# Fitting a nanobody to an Acinetobacter macro domain

A tryptophan on a strand of the target, a macro domain-containing protein from Acinetobacter, offers its broad ring to a 123-residue nanobody. Every structure and binding effect described here is a model's prediction, and none is an experimental finding.

Target sequence: MYRYHNEEKVTALPNDQIFVFGSNLAGNHYRGAAKTALENFGAMQGVGRGWSGQSFAIPTKNEHDQAMPLHQIQHYIDDFKIYTRNHAKLTYFVTGVGCGSTGFHLQDIAPLFKGISENVILPSRFKQFLEQ

Starting nanobody: QVQLQESGGGLVQAGGSLRLSCTTSGLTSDILEVSWFRQAPGEEREFVGAIDLIFGITDYADSVKGRFTISRDNAKNTFYLQMNSLKTEDTAVYYCAAQVRDEEKPAWAVAYWGQGTQVTVSS

Modelled complex:
Amino acid sequence: MYRYHNEEKVTALPNDQIFVFGSNLAGNHYRGAAKTALENFGAMQGVGRGWSGQSFAIPTKNEHDQAMPLHQIQHYIDDFKIYTRNHAKLTYFVTGVGCGSTGFHLQDIAPLFKGISENVILPSRFKQFLEQ
Amino acid sequence: QVQLQESGGGLVQAGGSLRLSCTTSGLTSDILEVSWFRQAPGEEREFVGAIDLIFGITDYADSVKGRFTISRDNAKNTFYLQMNSLKTEDTAVYYCAAQVRDEEKPAWAVAYWGQGTQVTVSS
């Protein structure tokens, strides 16, 4: 059983939770969840992947703000899975990574999170594509 | 606190090689990742590559894949950026950075930066 949230916009989280958002590799956090991460969760301009402040960037776009192929995004999500297993005392609050301005459908992105550890909270929109 | 010091920059001909070093000191046990960035005059800082300290997994920008390699010394306080097949567009100030877990806020990572080292690739 996966954990789910229904929040559309979040500007604060408990101090043991990390805001996980979709980014471009240039770290230009100018809209959507990336802008929220920059303004509220300590994401840094110029840092387009990994843990920064109370946030974690999963790249979905290259350094030119163009969508990556799904298999490349899968590599970053697989790295995120490993990361979360090694930080089990923290909780990761995952937004709709890749499903905003990057333009992927939920059916393409949500299955990439199969096998995620218990310390990850996924958007409830992913449920129909992860379970069954 | 973590301090970072880059070295090994200089002038090199296109097609040549250079190895940069990033030496870490201070409270280094909380370092999660070491990364390299570069910045050319009038341009935004760009990601070059990173190594995580748990599994040693590396990641690289597309523009440097196959040419640049990140590694770590046996004493685990120095990180290297091996740059091969250098091009004039690789000319930049190169910075290393460390992401360090905050002792008081367990979900927060703080970035520490070096002062940079100049790499100039001539044609």

Residues are numbered sequentially along each chain, not by an antibody scheme. The tryptophan is the target's Trp51, and it meets the nanobody's CDR1 and CDR3 loops. CDR2 reaches the target's helical residues Tyr76, Ile82 and Asn86, while the binder's Glu33 and Asp59 form salt bridges with the target's Arg49. Each mutant is made from the best design so far and compared with it.

## 1. A107T

A107T, in CDR3, is predicted to be severely damaging. The binder's Ala107 rests against the target's Asp16 and Ile18, and its backbone hydrogen-bonds to Trp51. The mutant has no reliable pose, but threonine's branched side chain may crowd this close approach. Alanine stays.

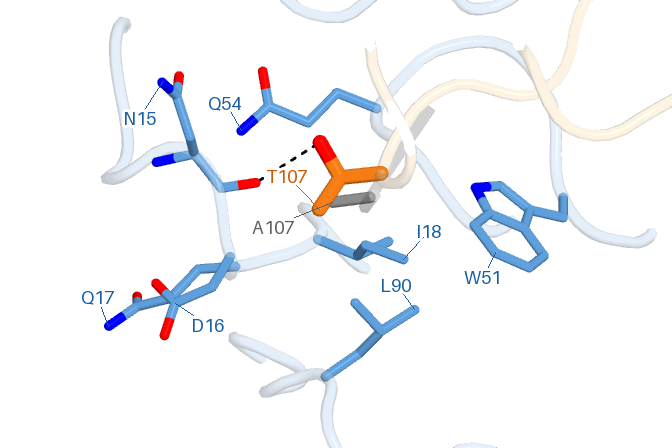
A107T, with the old side chain in gray, the new one in orange and target residues, including Asp16, Ile18 and Trp51, in blue. The close-ups each come from a single predicted structure, whose polar contacts are dashed; the text counts only contacts that most of the models share.

## 2. W108F

The CDR3 change W108F is predicted to be tolerated, without a gain. The binder's Trp108 covers the target's Phe41, Gly42, Gly53 and Gln54. Phenylalanine keeps only Gly53 and Gln54, which suggests that these matter more. The design retains tryptophan.

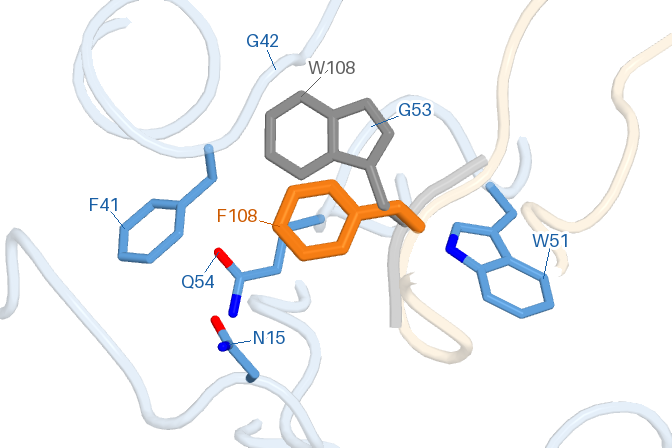
W108F beside the target's Phe41, Gly42, Gly53 and Gln54.

## 3. L32Y

In CDR1, L32Y is predicted to diminish binding. The binder's Leu32 makes a hydrophobic contact with the target's Trp51. Tyrosine's placement is uncertain, though its larger, stiffer ring may fit poorly here.

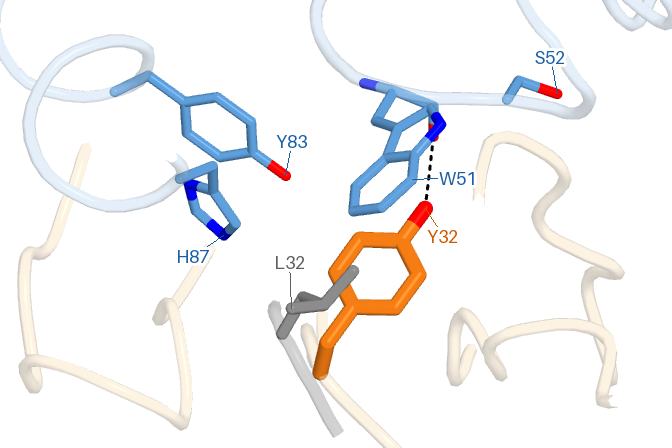
L32Y with the target's Trp51, Tyr83 and His87.

## 4. D59E

Lengthening a CDR2 acid with D59E leaves predicted binding about the same. Like the binder's Asp59, glutamate lies against the target's Arg49 and Tyr76, but it loses the salt bridge to the former and the hydrogen bond to the latter. It also nears the target's similarly charged Asp79. These contacts do not explain the neutral result, and aspartate remains.

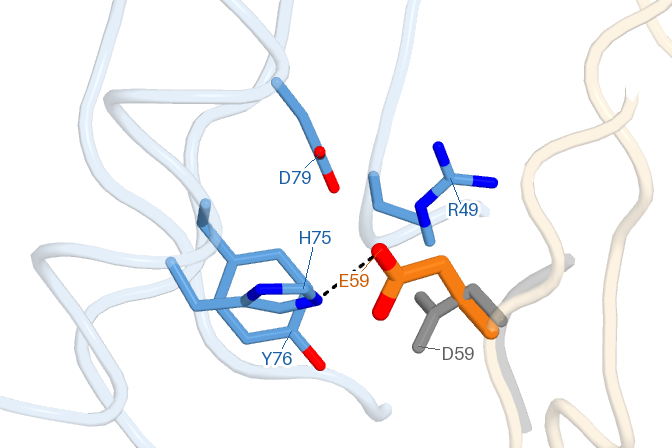
D59E among the target's Arg49, Tyr76 and Asp79.

## 5. A109S

A109S is predicted to destabilize the complex. The binder's Ala109, in CDR3, touches the target's Trp51 and shares a backbone-to-backbone hydrogen bond with Gly53. No dependable structure emerges for serine, whose hydroxyl may be costly to bury against the ring.

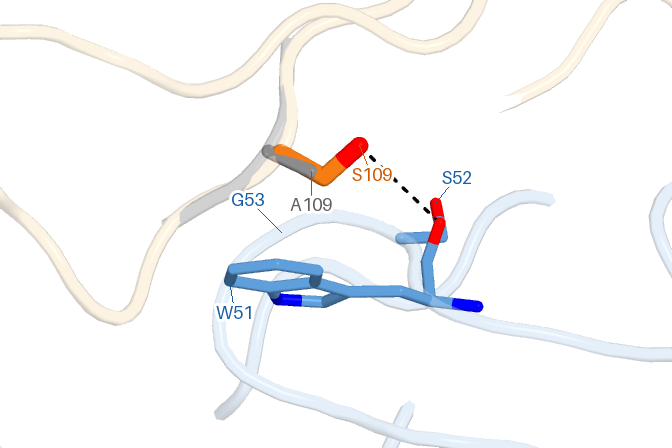
A109S next to the target's Trp51, Ser52 and Gly53.

## 6. A107V

With A107V, binding is predicted to diminish sharply. The binder's alanine fits against the target's Asp16 and Ile18, whereas valine cannot be placed with confidence. Valine resembles threonine in shape but has no hydroxyl, so bulk seems a likelier problem than polarity.

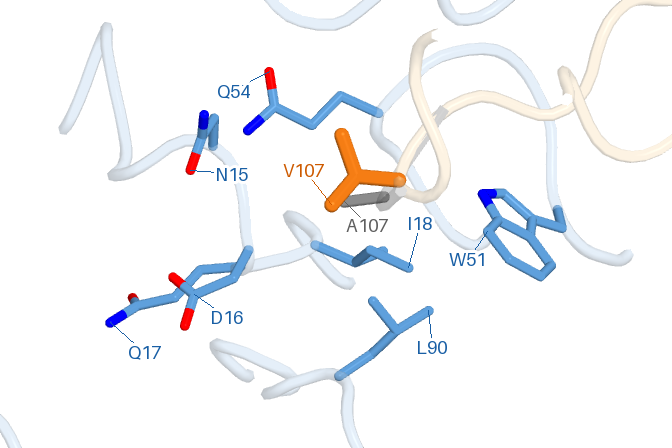
A107V with the target's Asp16, Ile18 and Trp51.

## 7. I54V

Trimming a CDR2 side chain with I54V is predicted to be damaging. The binder's Ile54 leans on the target's Asn86. Valine is a carbon smaller and may reach the helix less well, although its own contacts are unresolved.

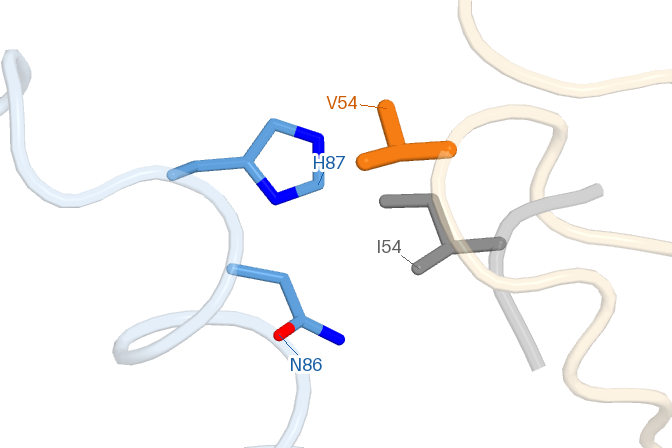
I54V near the target's Asn86 and His87.

## 8. P106S

P106S, in CDR3, is predicted to diminish binding. The binder's Pro106 only grazes the target's Asn15, Trp51 and Leu90, and the mutant's pose is uncertain, so contacts explain little. Proline restricts the backbone and may hold its neighbors in position.

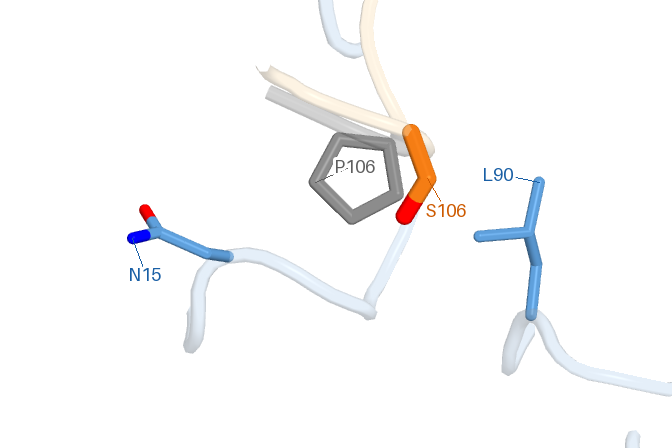
P106S alongside the target's Asn15 and Leu90.

## 9. A107L

A107L is predicted to destabilize the complex greatly. No trustworthy arrangement replaces alanine's fit against the target's Asp16 and Ile18. Leucine branches farther from the backbone than threonine or valine, so their shared liability is probably size.

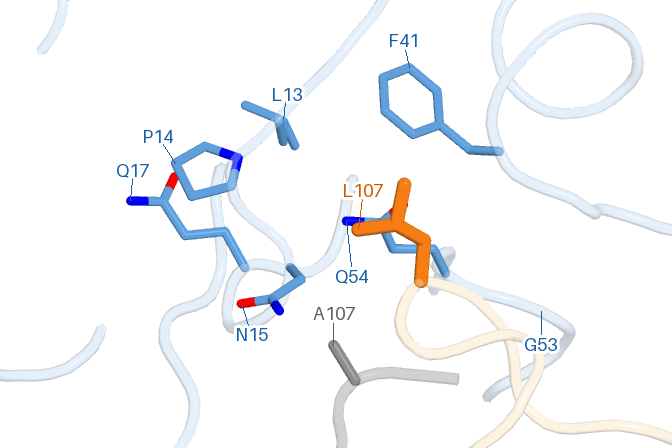
A107L laid onto the earlier design's pose, with the target's Asn15, Gln17, Phe41 and Gln54.

## 10. A109G

Removing a methyl group with A109G is predicted to be highly damaging. Glycine could in principle keep alanine's backbone bond to the target's Gly53, but it has no side chain to offer Trp51. Lost packing and a looser loop are both plausible, with no firm pose to decide between them.

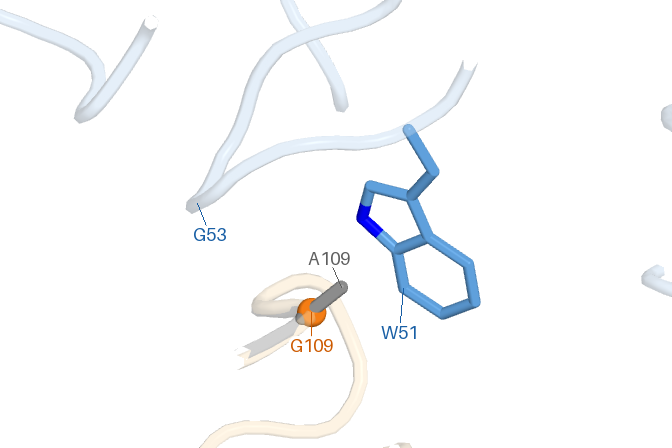
A109G beside the target's Trp51 and Gly53.

## 11. R101N

Binding is predicted to diminish with R101N. The binder's Arg101, in CDR3, lies against the target's Trp51 and hydrogen-bonds to His87. Asparagine's contacts are unclear, but it may be too short to do both jobs.

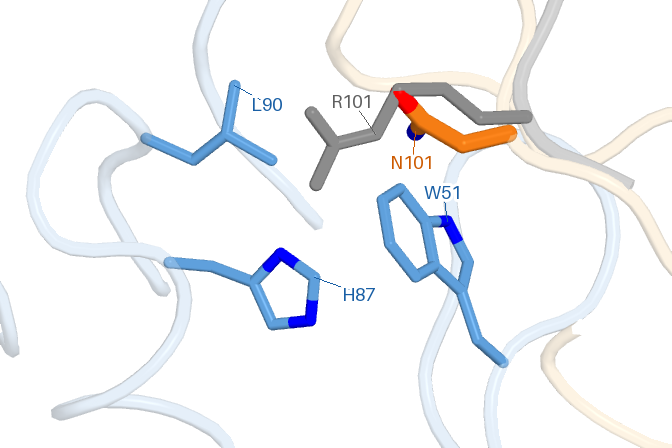
R101N with the target's Trp51, His87 and Leu90.

## 12. L32T

L32T is predicted to destabilize the complex severely. Threonine is shorter and more polar than the binder's Leu32, and probably cannot reproduce its contact with the target's Trp51. The mutant does not settle into a convincing pose.

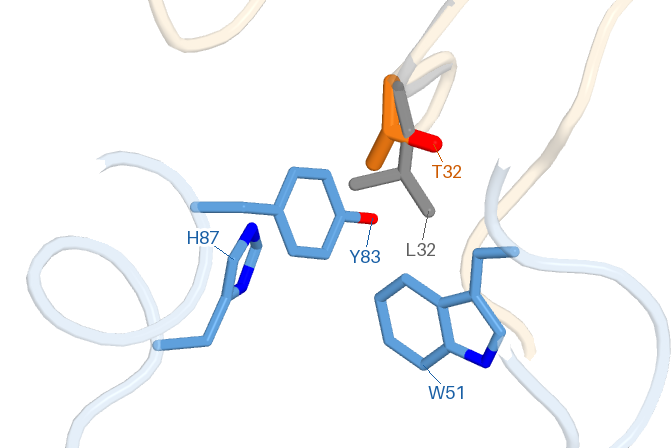
L32T laid onto the earlier design's pose, near the target's Trp51, Tyr83 and His87.

## 13. A109I

The change A109I is predicted to diminish binding steeply. Isoleucine's position is unresolved, but its bulk could disrupt alanine's close fit to the target's Trp51 and Gly53. Taken with serine and glycine, this suggests a space suited to a methyl group.

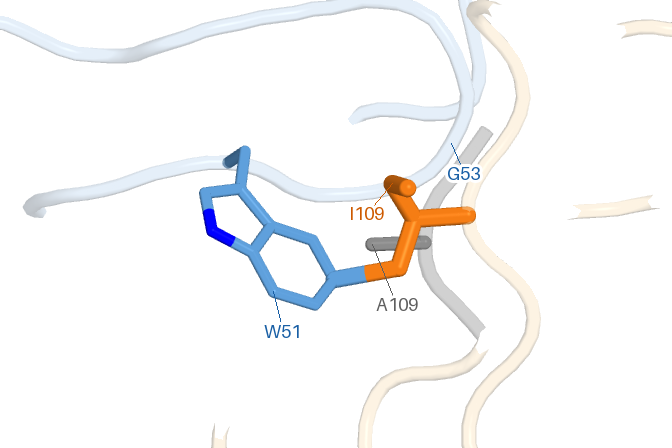
A109I next to the target's Trp51 and Gly53.

## 14. L32M

L32M is predicted to be tolerated, with binding essentially unchanged. Methionine touches the target's Trp51 as leucine does. A medium-sized, nonpolar chain seems to supply what tyrosine and threonine do not. Leucine is kept.

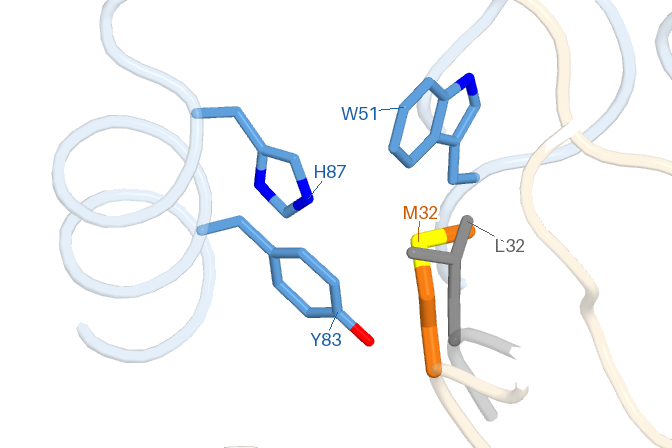
L32M with the target's Trp51, Tyr83 and His87.

## 15. W108H

For W108H, the predicted effect is strongly damaging. Tryptophan and phenylalanine both cover the target's Gly53 and Gln54, while histidine yields no reliable pose. Its smaller, more polar ring may offer too little hydrophobic surface.

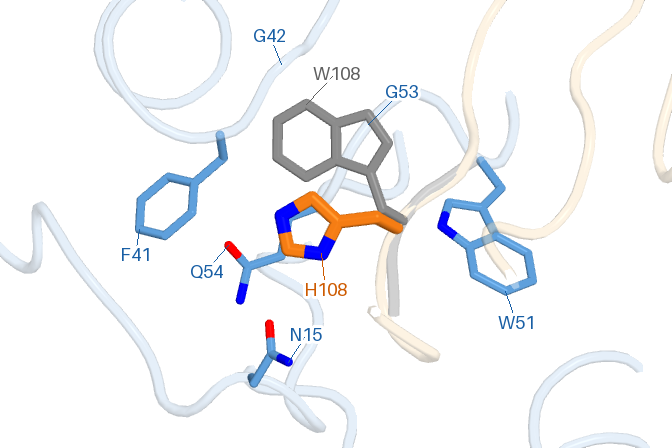
W108H among the target's Phe41, Gly42, Gly53 and Gln54.

## 16. P106G

P106G is predicted to destabilize the complex substantially. Proline's glancing contacts with the target's Asn15, Trp51 and Leu90 hardly account for this, and glycine's are unknown. Glycine is more flexible than serine and fares worse, consistent with a need for stiffness. The starting sequence is still the best design so far.

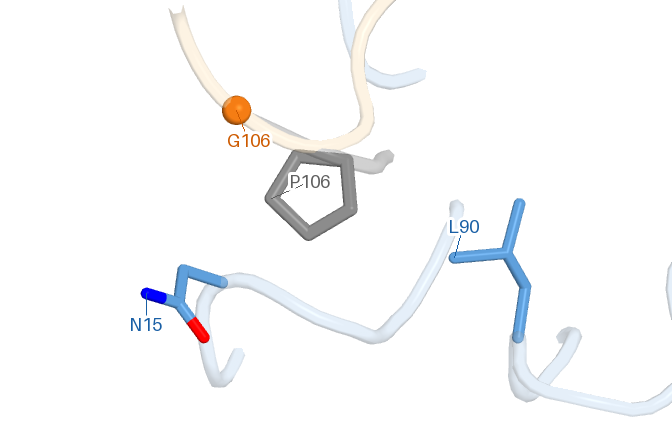
P106G laid onto the earlier design's pose, with the target's Asn15 and Leu90.

## 17. F55L

In CDR2, F55L is predicted to boost binding. The binder's Phe55 touches the target's Ile82 and Asn86, whereas leucine keeps Ile82 and trades Asn86 for Asp79 and Tyr83. It may nest better between turns of the helix, offsetting the loss of packing between the binder's Asp59 and the target's Tyr76. This mutant becomes the best design so far.

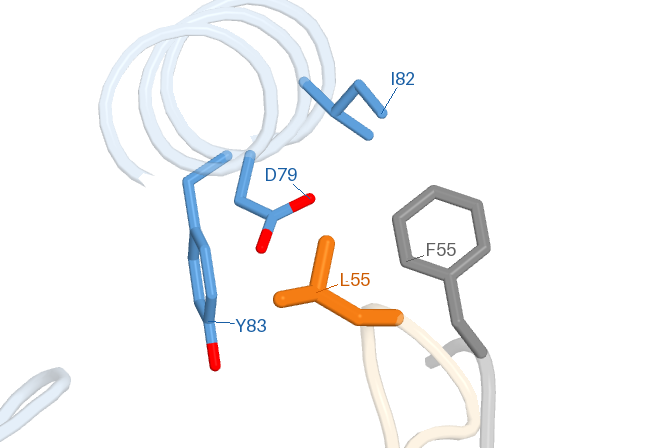
F55L, with the old binder laid onto the new pose, beside the target's Asp79, Ile82 and Tyr83.

## 18. I57R

Added to F55L, the CDR2 change I57R is predicted to be highly advantageous. The binder's Ile57 only brushes the target's Asp79, while arginine forms a salt bridge with it. Pairing that charge probably outweighs the contact lost between the binder's Trp108 and the target's Phe41. The change is carried forward.

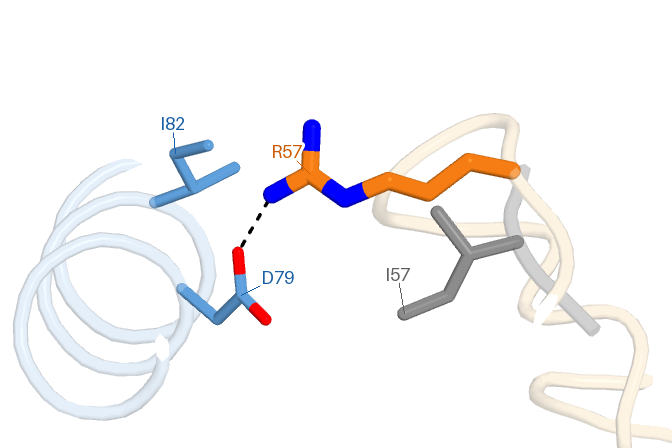
I57R with the target's Asp79 and Ile82.

## The resulting design

The best design overall combines F55L and I57R. It is predicted to bind far better than the start, with moderate confidence in the modelled interface.

Final nanobody: QVQLQESGGGLVQAGGSLRLSCTTSGLTSDILEVSWFRQAPGEEREFVGAIDLILGRTDYADSVKGRFTISRDNAKNTFYLQMNSLKTEDTAVYYCAAQVRDEEKPAWAVAYWGQGTQVTVSS

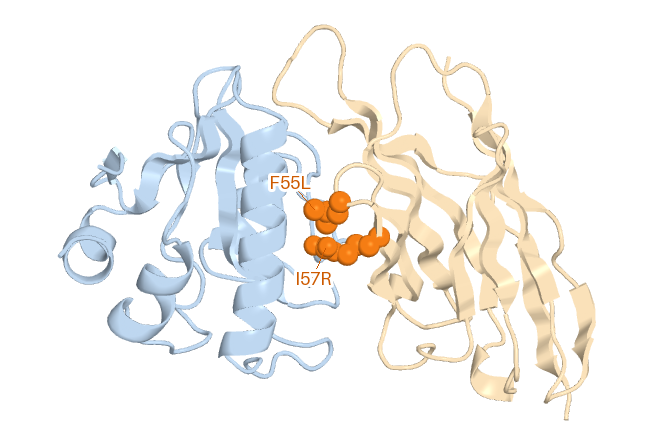
The whole final complex, with the target in pale blue, the binder in pale orange and the side chains changed by F55L and I57R as orange spheres.

## What this target wants from a binder

Around the target's Trp51, the predictions favor a close fit: leucine or methionine at binder position 32, arginine at 101, proline at 106 and alanine at both 107 and 109, where the backbone hydrogen-bonds to the target. Position 108 suits a hydrophobic aromatic ring, either tryptophan or phenylalanine.

Along the target's helix, they favor aliphatic packing from the binder's Ile54 and Leu55, with arginine at 57 to pair with the target's Asp79. In the final model, the binder's acidic Glu33, Asp52 and Asp59 pair with the target's Arg49, though only position 59 is varied, and it tolerates glutamate.

The predictions argue against extra bulk at binder positions 107 and 109, glycine at 106 or 109, serine at 106, shorter side chains at 54 and 101, tyrosine or threonine at 32, and histidine at 108. They favor preserving the snug fit of CDR3 while matching CDR2 to the shape and charge of the helix.